# Nanobody mutations against a bacterial DUF86 domain-containing protein

The starting design is a nanobody (VHH) that lies across helices of a bacterial DUF86 domain-containing protein, touching it with all three CDR loops and part of its framework.

Target: MKKDRDYIMFLEDIFESAKNIEEYTRGFSEIKFCSNEQVNDAVMRRFEIIGEATKHIPVKIKRKYPKIAWKKMAGMRNVLIHEYFGVNKDKLWKTIKEDVPDLKNKVAKILKEIDKGNKAKKLI

Starting nanobody: QVQLQESGGGLVQAGGSLRLSCAVSGITLSIAIMYWYRQAPGKQRELVAIIRRDGSAGYADSAKGRFTISRDNTKNTVYLQMDNLKPEDTAVYYCNALVGNRDYWGQGTQVTVSS

The predicted pose of the binder on its target:
Amino acid sequence: MKKDRDYIMFLEDIFESAKNIEEYTRGFSEIKFCSNEQVNDAVMRRFEIIGEATKHIPVKIKRKYPKIAWKKMAGMRNVLIHEYFGVNKDKLWKTIKEDVPDLKNKVAKILKEIDKGNKAKKLI
Amino acid sequence: QVQLQESGGGLVQAGGSLRLSCAVSGITLSIAIMYWYRQAPGKQRELVAIIRRDGSAGYADSAKGRFTISRDNTKNTVYLQMDNLKPEDTAVYYCNALVGNRDYWGQGTQVTVSS
Repeated sequence: MKKDRDYIMFLEDIFESAKNIEEYTRGFSEIKFCSNEQVNDAVMRRFEIIGEATKHIPVKIKRKYPKIAWKKMAGMRNVLIHEYFGVNKDKLWKTIKEDVPDLKNKVAKILKEIDKGNKAKKLI
Repeated sequence: QVQLQESGGGLVQAGGSLRLSCAVSGITLSIAIMYWYRQAPGKQRELVAIIRRDGSAGYADSAKGRFTISRDNTKNTVYLQMDNLKPEDTAVYYCNALVGNRDYWGQGTQVTVSS
């Protein structure tokens, strides 16, 4: 029986970060989000995690799940710095509302498939 | 237990320099994204600099060109070199480590820049 793989931890980081972004922004309007520095910081830190974790996902896995925008996810840490340093927060808000829920659901599906095959403990 | 200890703060005249250190224990520095934040009295904590696991760095506009973040994985320590200091740089400076979805914060070190 195969042991846990390093990339599973990174998938769990992506899922948890996406879930946290949804939690932090629940009930927010775009205007409220853009004016709340604490929530902005919390969300941007989660995008850093997603970007870093995505870089550690093997190409074989990325190829198996091509509907996930892996290149976009890997670049999210650069979005964090741009958003702090004068990039329009409108782009960040659209990513939260349009891309994050889809990412969360797709990664949750992958983790479920892996768990059935591995009898691995659930972390989420 | 993960611990972060900042040092190197103090009183300095405007135009001067300070080097802050953040000694990390309980984790290897190479697995963390490291940040420097600061908080002036009566203000929200704000990002100053980030250094990522691959060594790439980013800076807030207020720090760009004057501050340099660096890391020494053999000493498990992160640094913030602060040059050409201004009175508006007066704040408590905090080190932060982000490991997966876990945040670890230091206690902070006071930096005071006199005019």

Numbering is sequential along each chain, not by an antibody scheme. The nanobody's CDR1 and CDR2 meet the target around Glu48, CDR3 reaches from Arg45 to Asp13, and the framework touches Asp41, Arg45, Tyr84 and Phe85.

All structures are computed, and each change in binding reflects how a prediction rates the interface, not a measurement. Every variant is built on and compared with the parent, the best design so far. Mutations are always in the nanobody, and the residues they contact belong to the target.

## The loops around the target's Glu48

The first variant is Ile33Asn/Ile50Arg/Tyr59Ser. Ile33 in CDR1 rests against Glu48 and Glu52, while in CDR2 Ile50 touches Glu48 and Tyr59 grazes Phe85. The combination is predicted to be harmful, and no reliable pose emerges. Polar replacements may spoil the isoleucines' packing, but the three effects cannot be separated.

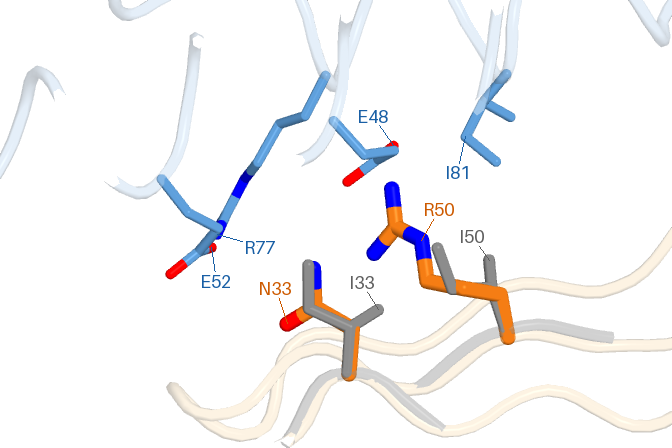
Ile50Arg and Ile33Asn overlaid on the parent's pose near Glu48 and Glu52, with old side chains gray, new ones orange and target residues blue. The close-ups each come from a single predicted structure, whose polar contacts are dashed; a bond that most other predictions lack is treated as absent in the text.

Arg52His/Asn101Arg changes two loops. Arg52 in CDR2 forms a salt bridge with Glu48 and lies against Ile81 and the like-charged Arg77. Asn101 in CDR3 touches Glu16 and hydrogen-bonds to Ser17 and the Asp13 backbone. This variant is expected to be a weaker binder, with no dependable placement. Shorter and mostly neutral, histidine probably cannot sustain the salt bridge.

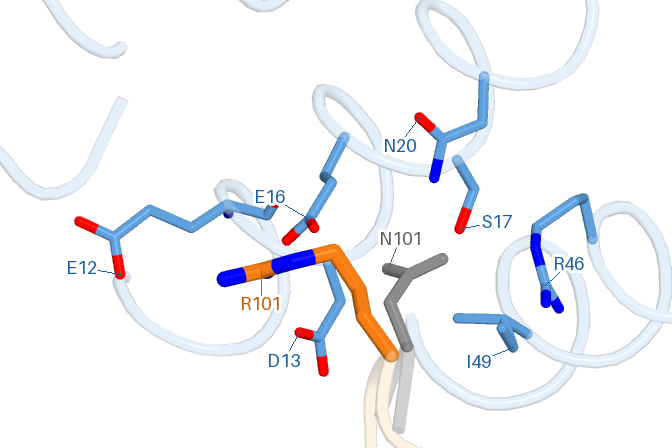
Asn101Arg overlaid on the parent's pose near the target's Asp13, Glu16 and Ser17.

Arg52Gly removes that same Glu48-pairing side chain and changes nothing else. It is predicted to be harmful, again leaving the pose uncertain. Arginine's charge and reach apparently outweigh any repulsion from Arg77.

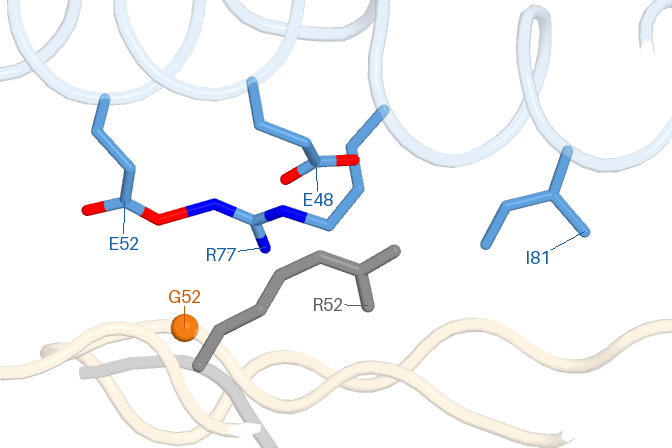
Arg52Gly with the target's Glu48, Arg77 and Ile81.

Tyr35Phe takes the hydroxyl off a CDR1 ring that only brushes Arg45 and Glu48. The result is expected to be a much stronger binder and becomes the parent. Phe35 packs against Arg45, and Arg53 in CDR2 gains a salt bridge with Glu52, although framework Leu47 leaves Tyr84. The hydroxyl may have kept the ring from settling against the helix.

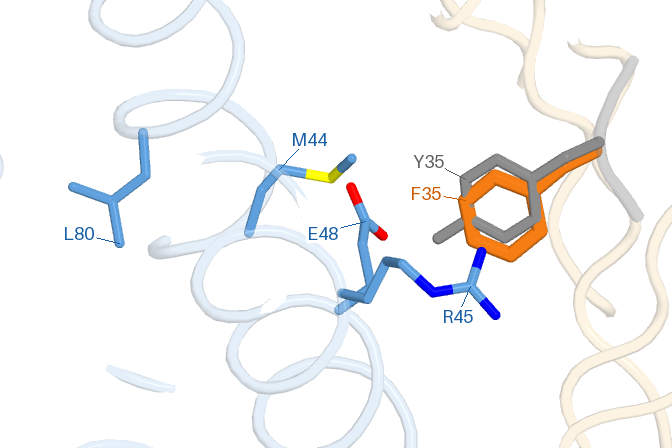
Tyr35Phe beside the target's Met44, Arg45 and Glu48.

Ile33Tyr/Leu98Val enlarges the residue on Glu48 and Glu52 and shortens a CDR3 leucine lying on Arg45 and Ile49. Together they are predicted to be very harmful, and the complex cannot be modelled reliably. Crowding at 33 or lost reach at 98 could be responsible.

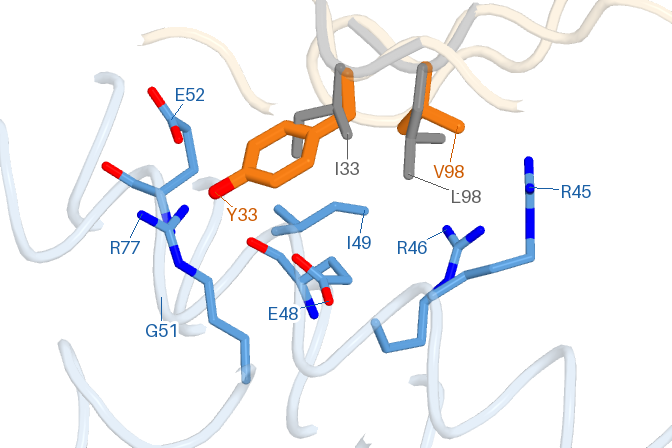
Ile33Tyr and Leu98Val overlaid on the parent's pose, with the target's Arg45, Glu48, Ile49 and Glu52.

In Ile31Leu/Phe35Tyr/Arg52Tyr, CDR1's Ile31 has no consistent partner, Phe35 sits on Arg45, and Arg52 pairs with Glu48. A much weaker binder is expected, with no trustworthy pose. That fits the single mutations, since it restores the hydroxyl and removes the arginine.

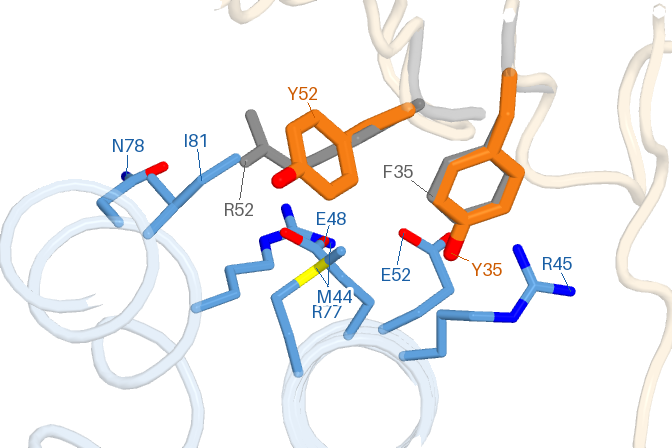
Arg52Tyr and Phe35Tyr overlaid on the parent's pose near the target's Arg45, Glu48 and Arg77.

## The rim and the face over the target's Arg45

Arg53Ser/Val99Ser/Asn101Gln alters the salt bridge to Glu52, a CDR3 valine with no steady contact, and the asparagine bonded to Asp13, Ser17 and now Arg46. The set is predicted to be helpful and is carried forward. Ser53 hydrogen-bonds to Glu52, Ser99 stays free, and Gln101 keeps the Asp13, Glu16 and Ser17 contacts but not Arg46. Leu47 regains Tyr84, while CDR3's Asp103 loses its salt bridge to Arg46. These contacts do not clearly explain the gain.

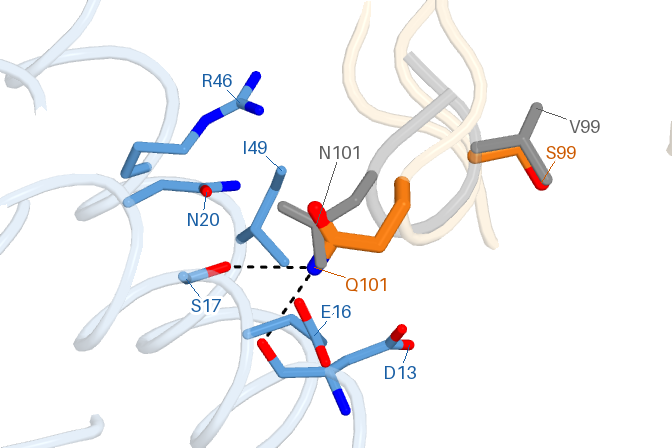
Asn101Gln and Val99Ser near the target's Asp13, Glu16, Ser17 and Arg46.

Phe35Gly deletes the ring, which in this parent leans on Met44. The mutation is predicted to be severely harmful, and no convincing pose remains. Glycine probably leaves a hole in the middle of the interface.

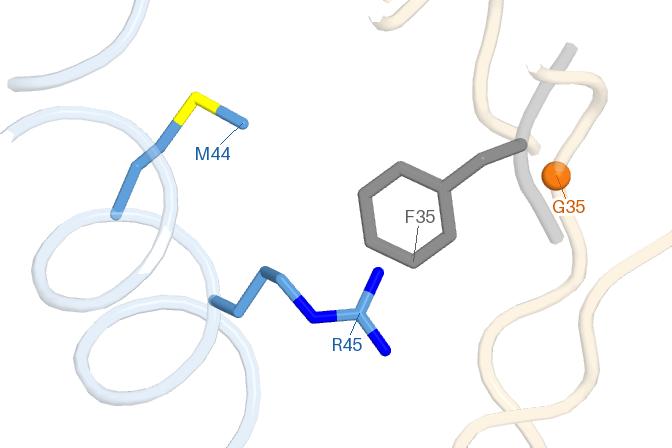
Phe35Gly beside the target's Met44 and Arg45.

Gly58Asn/Asn96Ser changes a CDR2 glycine that skims Phe85 and a CDR3 asparagine hydrogen-bonded to Arg45. This one is expected to be a stronger binder, so it takes over as parent. Asn58 reaches Ile81, Ser96 keeps the Arg45 bond, and Asp103 recovers Arg46, though Arg52 loses a hydrogen bond to Asn78. Added packing at 58 or extra room at 96 could each contribute.

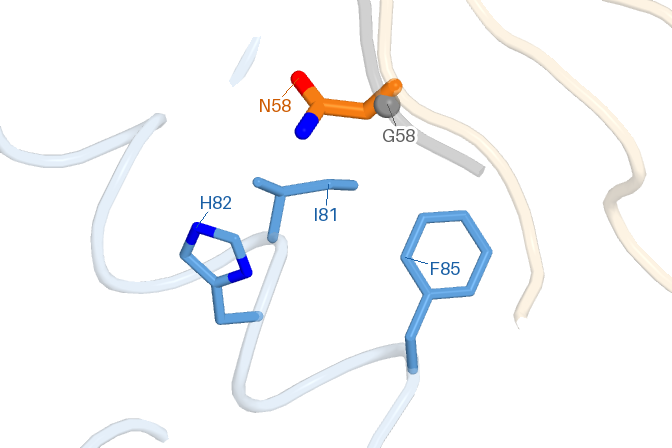
Gly58Asn near the target's Ile81, His82 and Phe85.

Tyr59Arg/Leu98Pro replaces the tyrosine at the edge of Phe85 and the leucine on Arg45 and Ile49. The pair is predicted to be very harmful. Arg59 finds no steady partner, Pro98 keeps only Ile49, and the nanobody shifts. Phe35 moves from Met44 toward Glu48 and Ile49, and framework Tyr37 loses its hydrogen bond to Asp41. Proline's constrained backbone may distort CDR3.

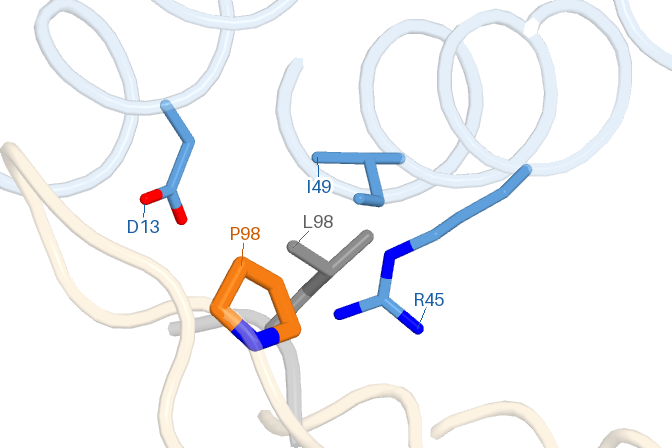
Leu98Pro with the target's Asp13, Arg45 and Ile49, the parent overlaid on the new pose.

With Asp54Phe/Leu98Gly, CDR2 gives up an aspartate now paired with Lys55, and CDR3 gives up the same leucine. The variant is expected to be a weaker binder. Phe54 lies on Lys55 and His56, and Ser53 gains hydrogen bonds, but Gly98 hardly reaches Arg45, Arg46 or Ile49. The new contacts seem not to repay the lost salt bridge and packing.

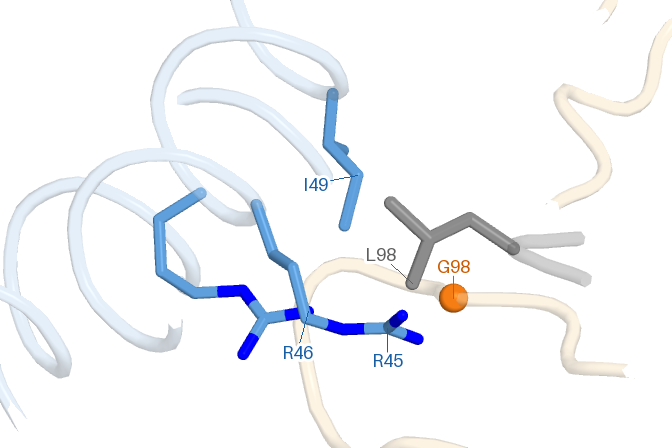
Leu98Gly facing the target's Arg45, Arg46 and Ile49.

Phe35Ile/Tyr59His/Leu98Phe swaps the residues on Met44 and Arg45, beside Phe85, and on Arg45 and Ile49, respectively. A far weaker binder is expected. His59 and Phe98 keep their predecessors' contacts and Asp54 gains a salt bridge to Arg77, but Ile35 loses Met44 and scarcely touches Arg45. The short, branched isoleucine is the likeliest cause, though it is not tested alone.

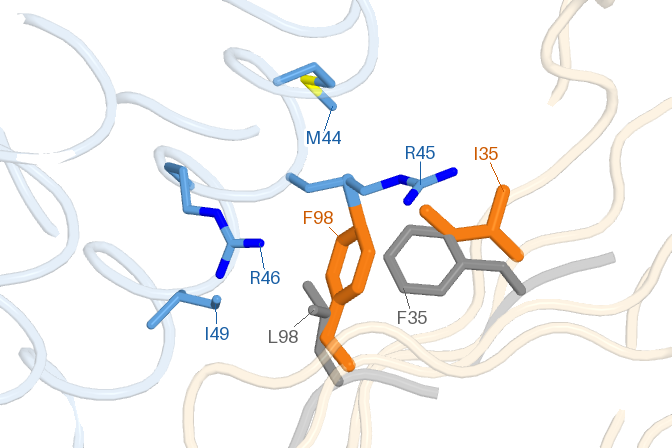
Leu98Phe and Phe35Ile with the target's Met44, Arg45 and Ile49.

## CDR3 and the neighboring CDR1 and CDR2 contacts

Gln101Leu replaces a side chain that touches Asp13 and Glu16 and hydrogen-bonds to the Asp13 backbone. It is predicted to be harmless but no improvement, so the parent stays. Leu101 keeps the packing without the hydrogen bond, suggesting that this bond contributes little.

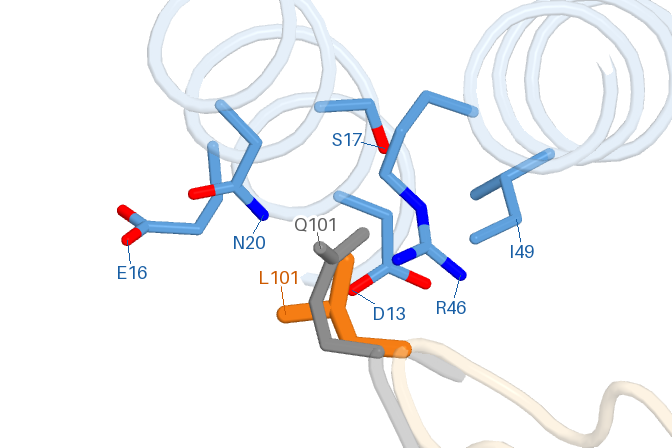
Gln101Leu near the target's Asp13, Glu16 and Ser17.

Ile50Leu/Tyr59Trp/Leu98Tyr changes the residues on Glu48, beside Phe85, and over Arg45 and Ile49. Predicted binding is about unchanged, and the parent is kept. Leu50 still touches Glu48, Trp59 has no steady contact, and Tyr98 spans Asp13 and Ile49. Ile31 and Ser53 reach His56, perhaps offsetting the lost contacts of Phe35 with Met44 and Tyr37 with Asp41. An aromatic residue can apparently fit at 98.

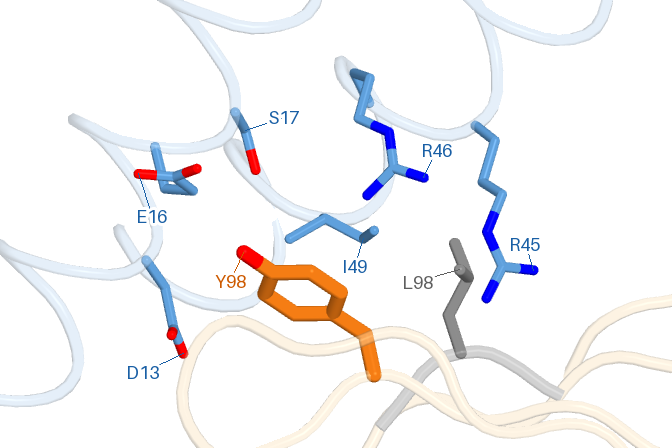
Leu98Tyr among the target's Asp13, Arg45 and Ile49.

Phe35Met puts a flexible chain in place of the ring on Met44 and Arg45. The swap is predicted to be harmless, without displacing the parent. Met35 packs against Arg45, and the nanobody's Trp105 joins it there. Nonpolar bulk with enough reach seems to matter more than aromaticity.

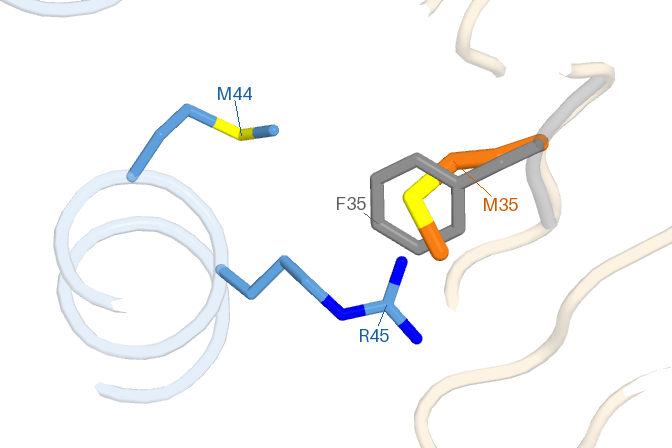
Phe35Met beside the target's Met44 and Arg45.

Ile33Gly/Ser96Arg removes the side chain on Glu48 and Glu52 and replaces the serine bonded to Arg45. This is expected to be a much weaker binder, and its placement is unresolved. A gap at 33 or a bulky positive charge facing Arg45 could explain it.

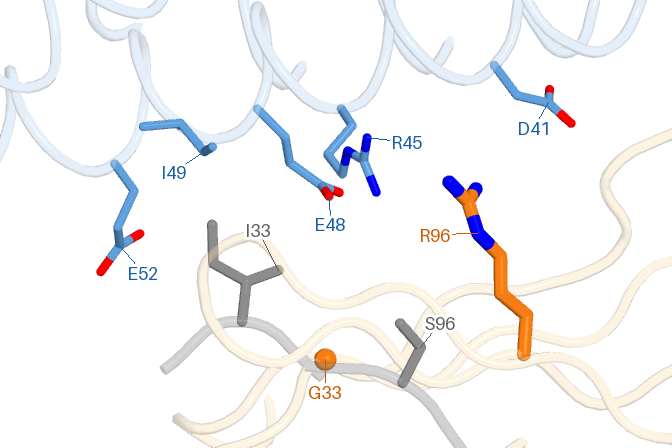
Ile33Gly and Ser96Arg near the target's Arg45, Glu48 and Glu52.

Asp54Glu lengthens the acid that pairs with Lys55. The change is predicted to be neutral and is not retained. Glu54 bridges to both Lys55 and Arg77, and Arg52 regains Asn78, but the longer acid also approaches Glu52. Attraction and repulsion may cancel.

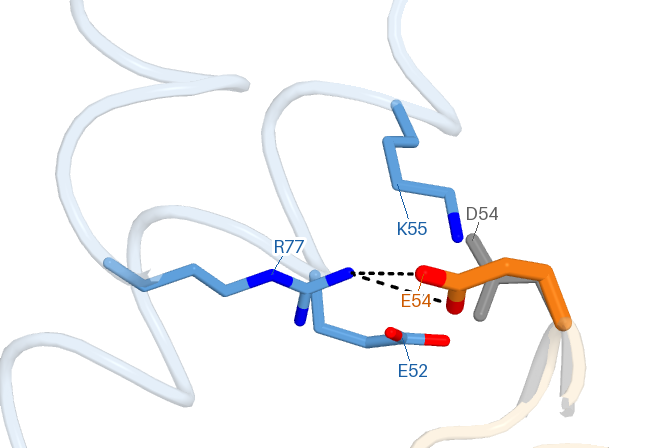
Asp54Glu among the target's Glu52, Lys55 and Arg77.

Leu98Asp introduces a charge where leucine covers Arg45 and Ile49. It is predicted to be harmful. Asp98 forms salt bridges with Arg45 and Arg46 and still touches Ile49, but Asp103 loses Arg45, Phe35 loses Met44, and Gln101 loses Glu16. The new acid probably competes with Asp103 while covering Ile49 less well.

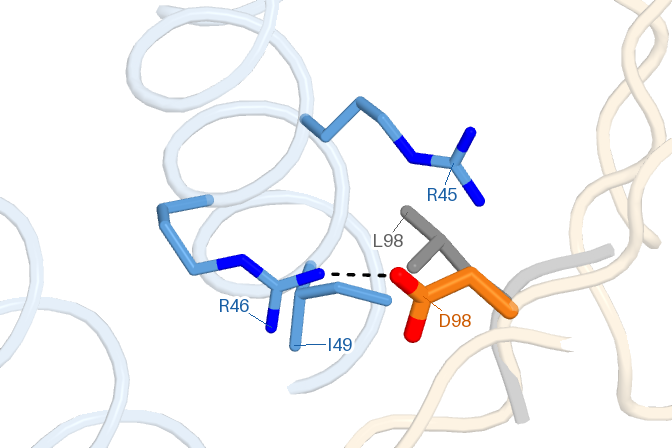
Leu98Asp facing the target's Arg45, Arg46 and Ile49.

## The whole interface

The best design overall carries Tyr35Phe/Arg53Ser/Gly58Asn/Asn96Ser/Val99Ser/Asn101Gln. Its interface is modelled with confidence, and it is expected to be a much stronger binder than the start.

Final nanobody: QVQLQESGGGLVQAGGSLRLSCAVSGITLSIAIMFWYRQAPGKQRELVAIIRSDGSANYADSAKGRFTISRDNTKNTVYLQMDNLKPEDTAVYYCSALSGQRDYWGQGTQVTVSS

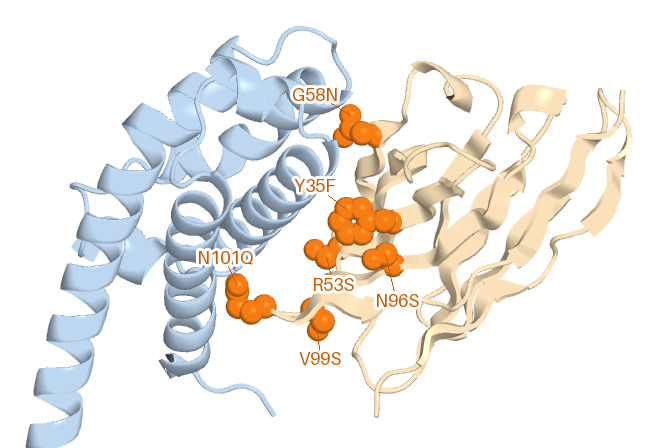
The final complex, with the target pale blue, the nanobody pale orange and side chains that differ from the start as orange spheres.

The predictions favor nonpolar packing on the target's central helix, surrounded by matched polar partners. Nanobody position 35 wants phenylalanine or methionine against Arg45, and 52 wants arginine for Glu48. Position 98 suits leucine over Ile49, with tyrosine tolerated in one combination. Ile33 and an aliphatic residue at 50 are worth keeping beside Glu48, though neither position was changed alone.

In the best model, the nanobody's Tyr37, Ser96 and Asp103 surround Arg45, Ser53 bonds to Glu52, and Leu47, Asn58 and Ala60 cover the target's Ile81, Tyr84 and Phe85. The rim looks more forgiving, accepting either acid at 54 and glutamine or leucine at 101.

The predictions argue against tyrosine or glycine at 35, replacing Arg52, and aspartate at 98. Proline or glycine at 98 is also suspect, on evidence from combined mutations. Even on this highly charged surface, extra salt bridges do not improve predicted binding when they bring repulsion or displace existing contacts.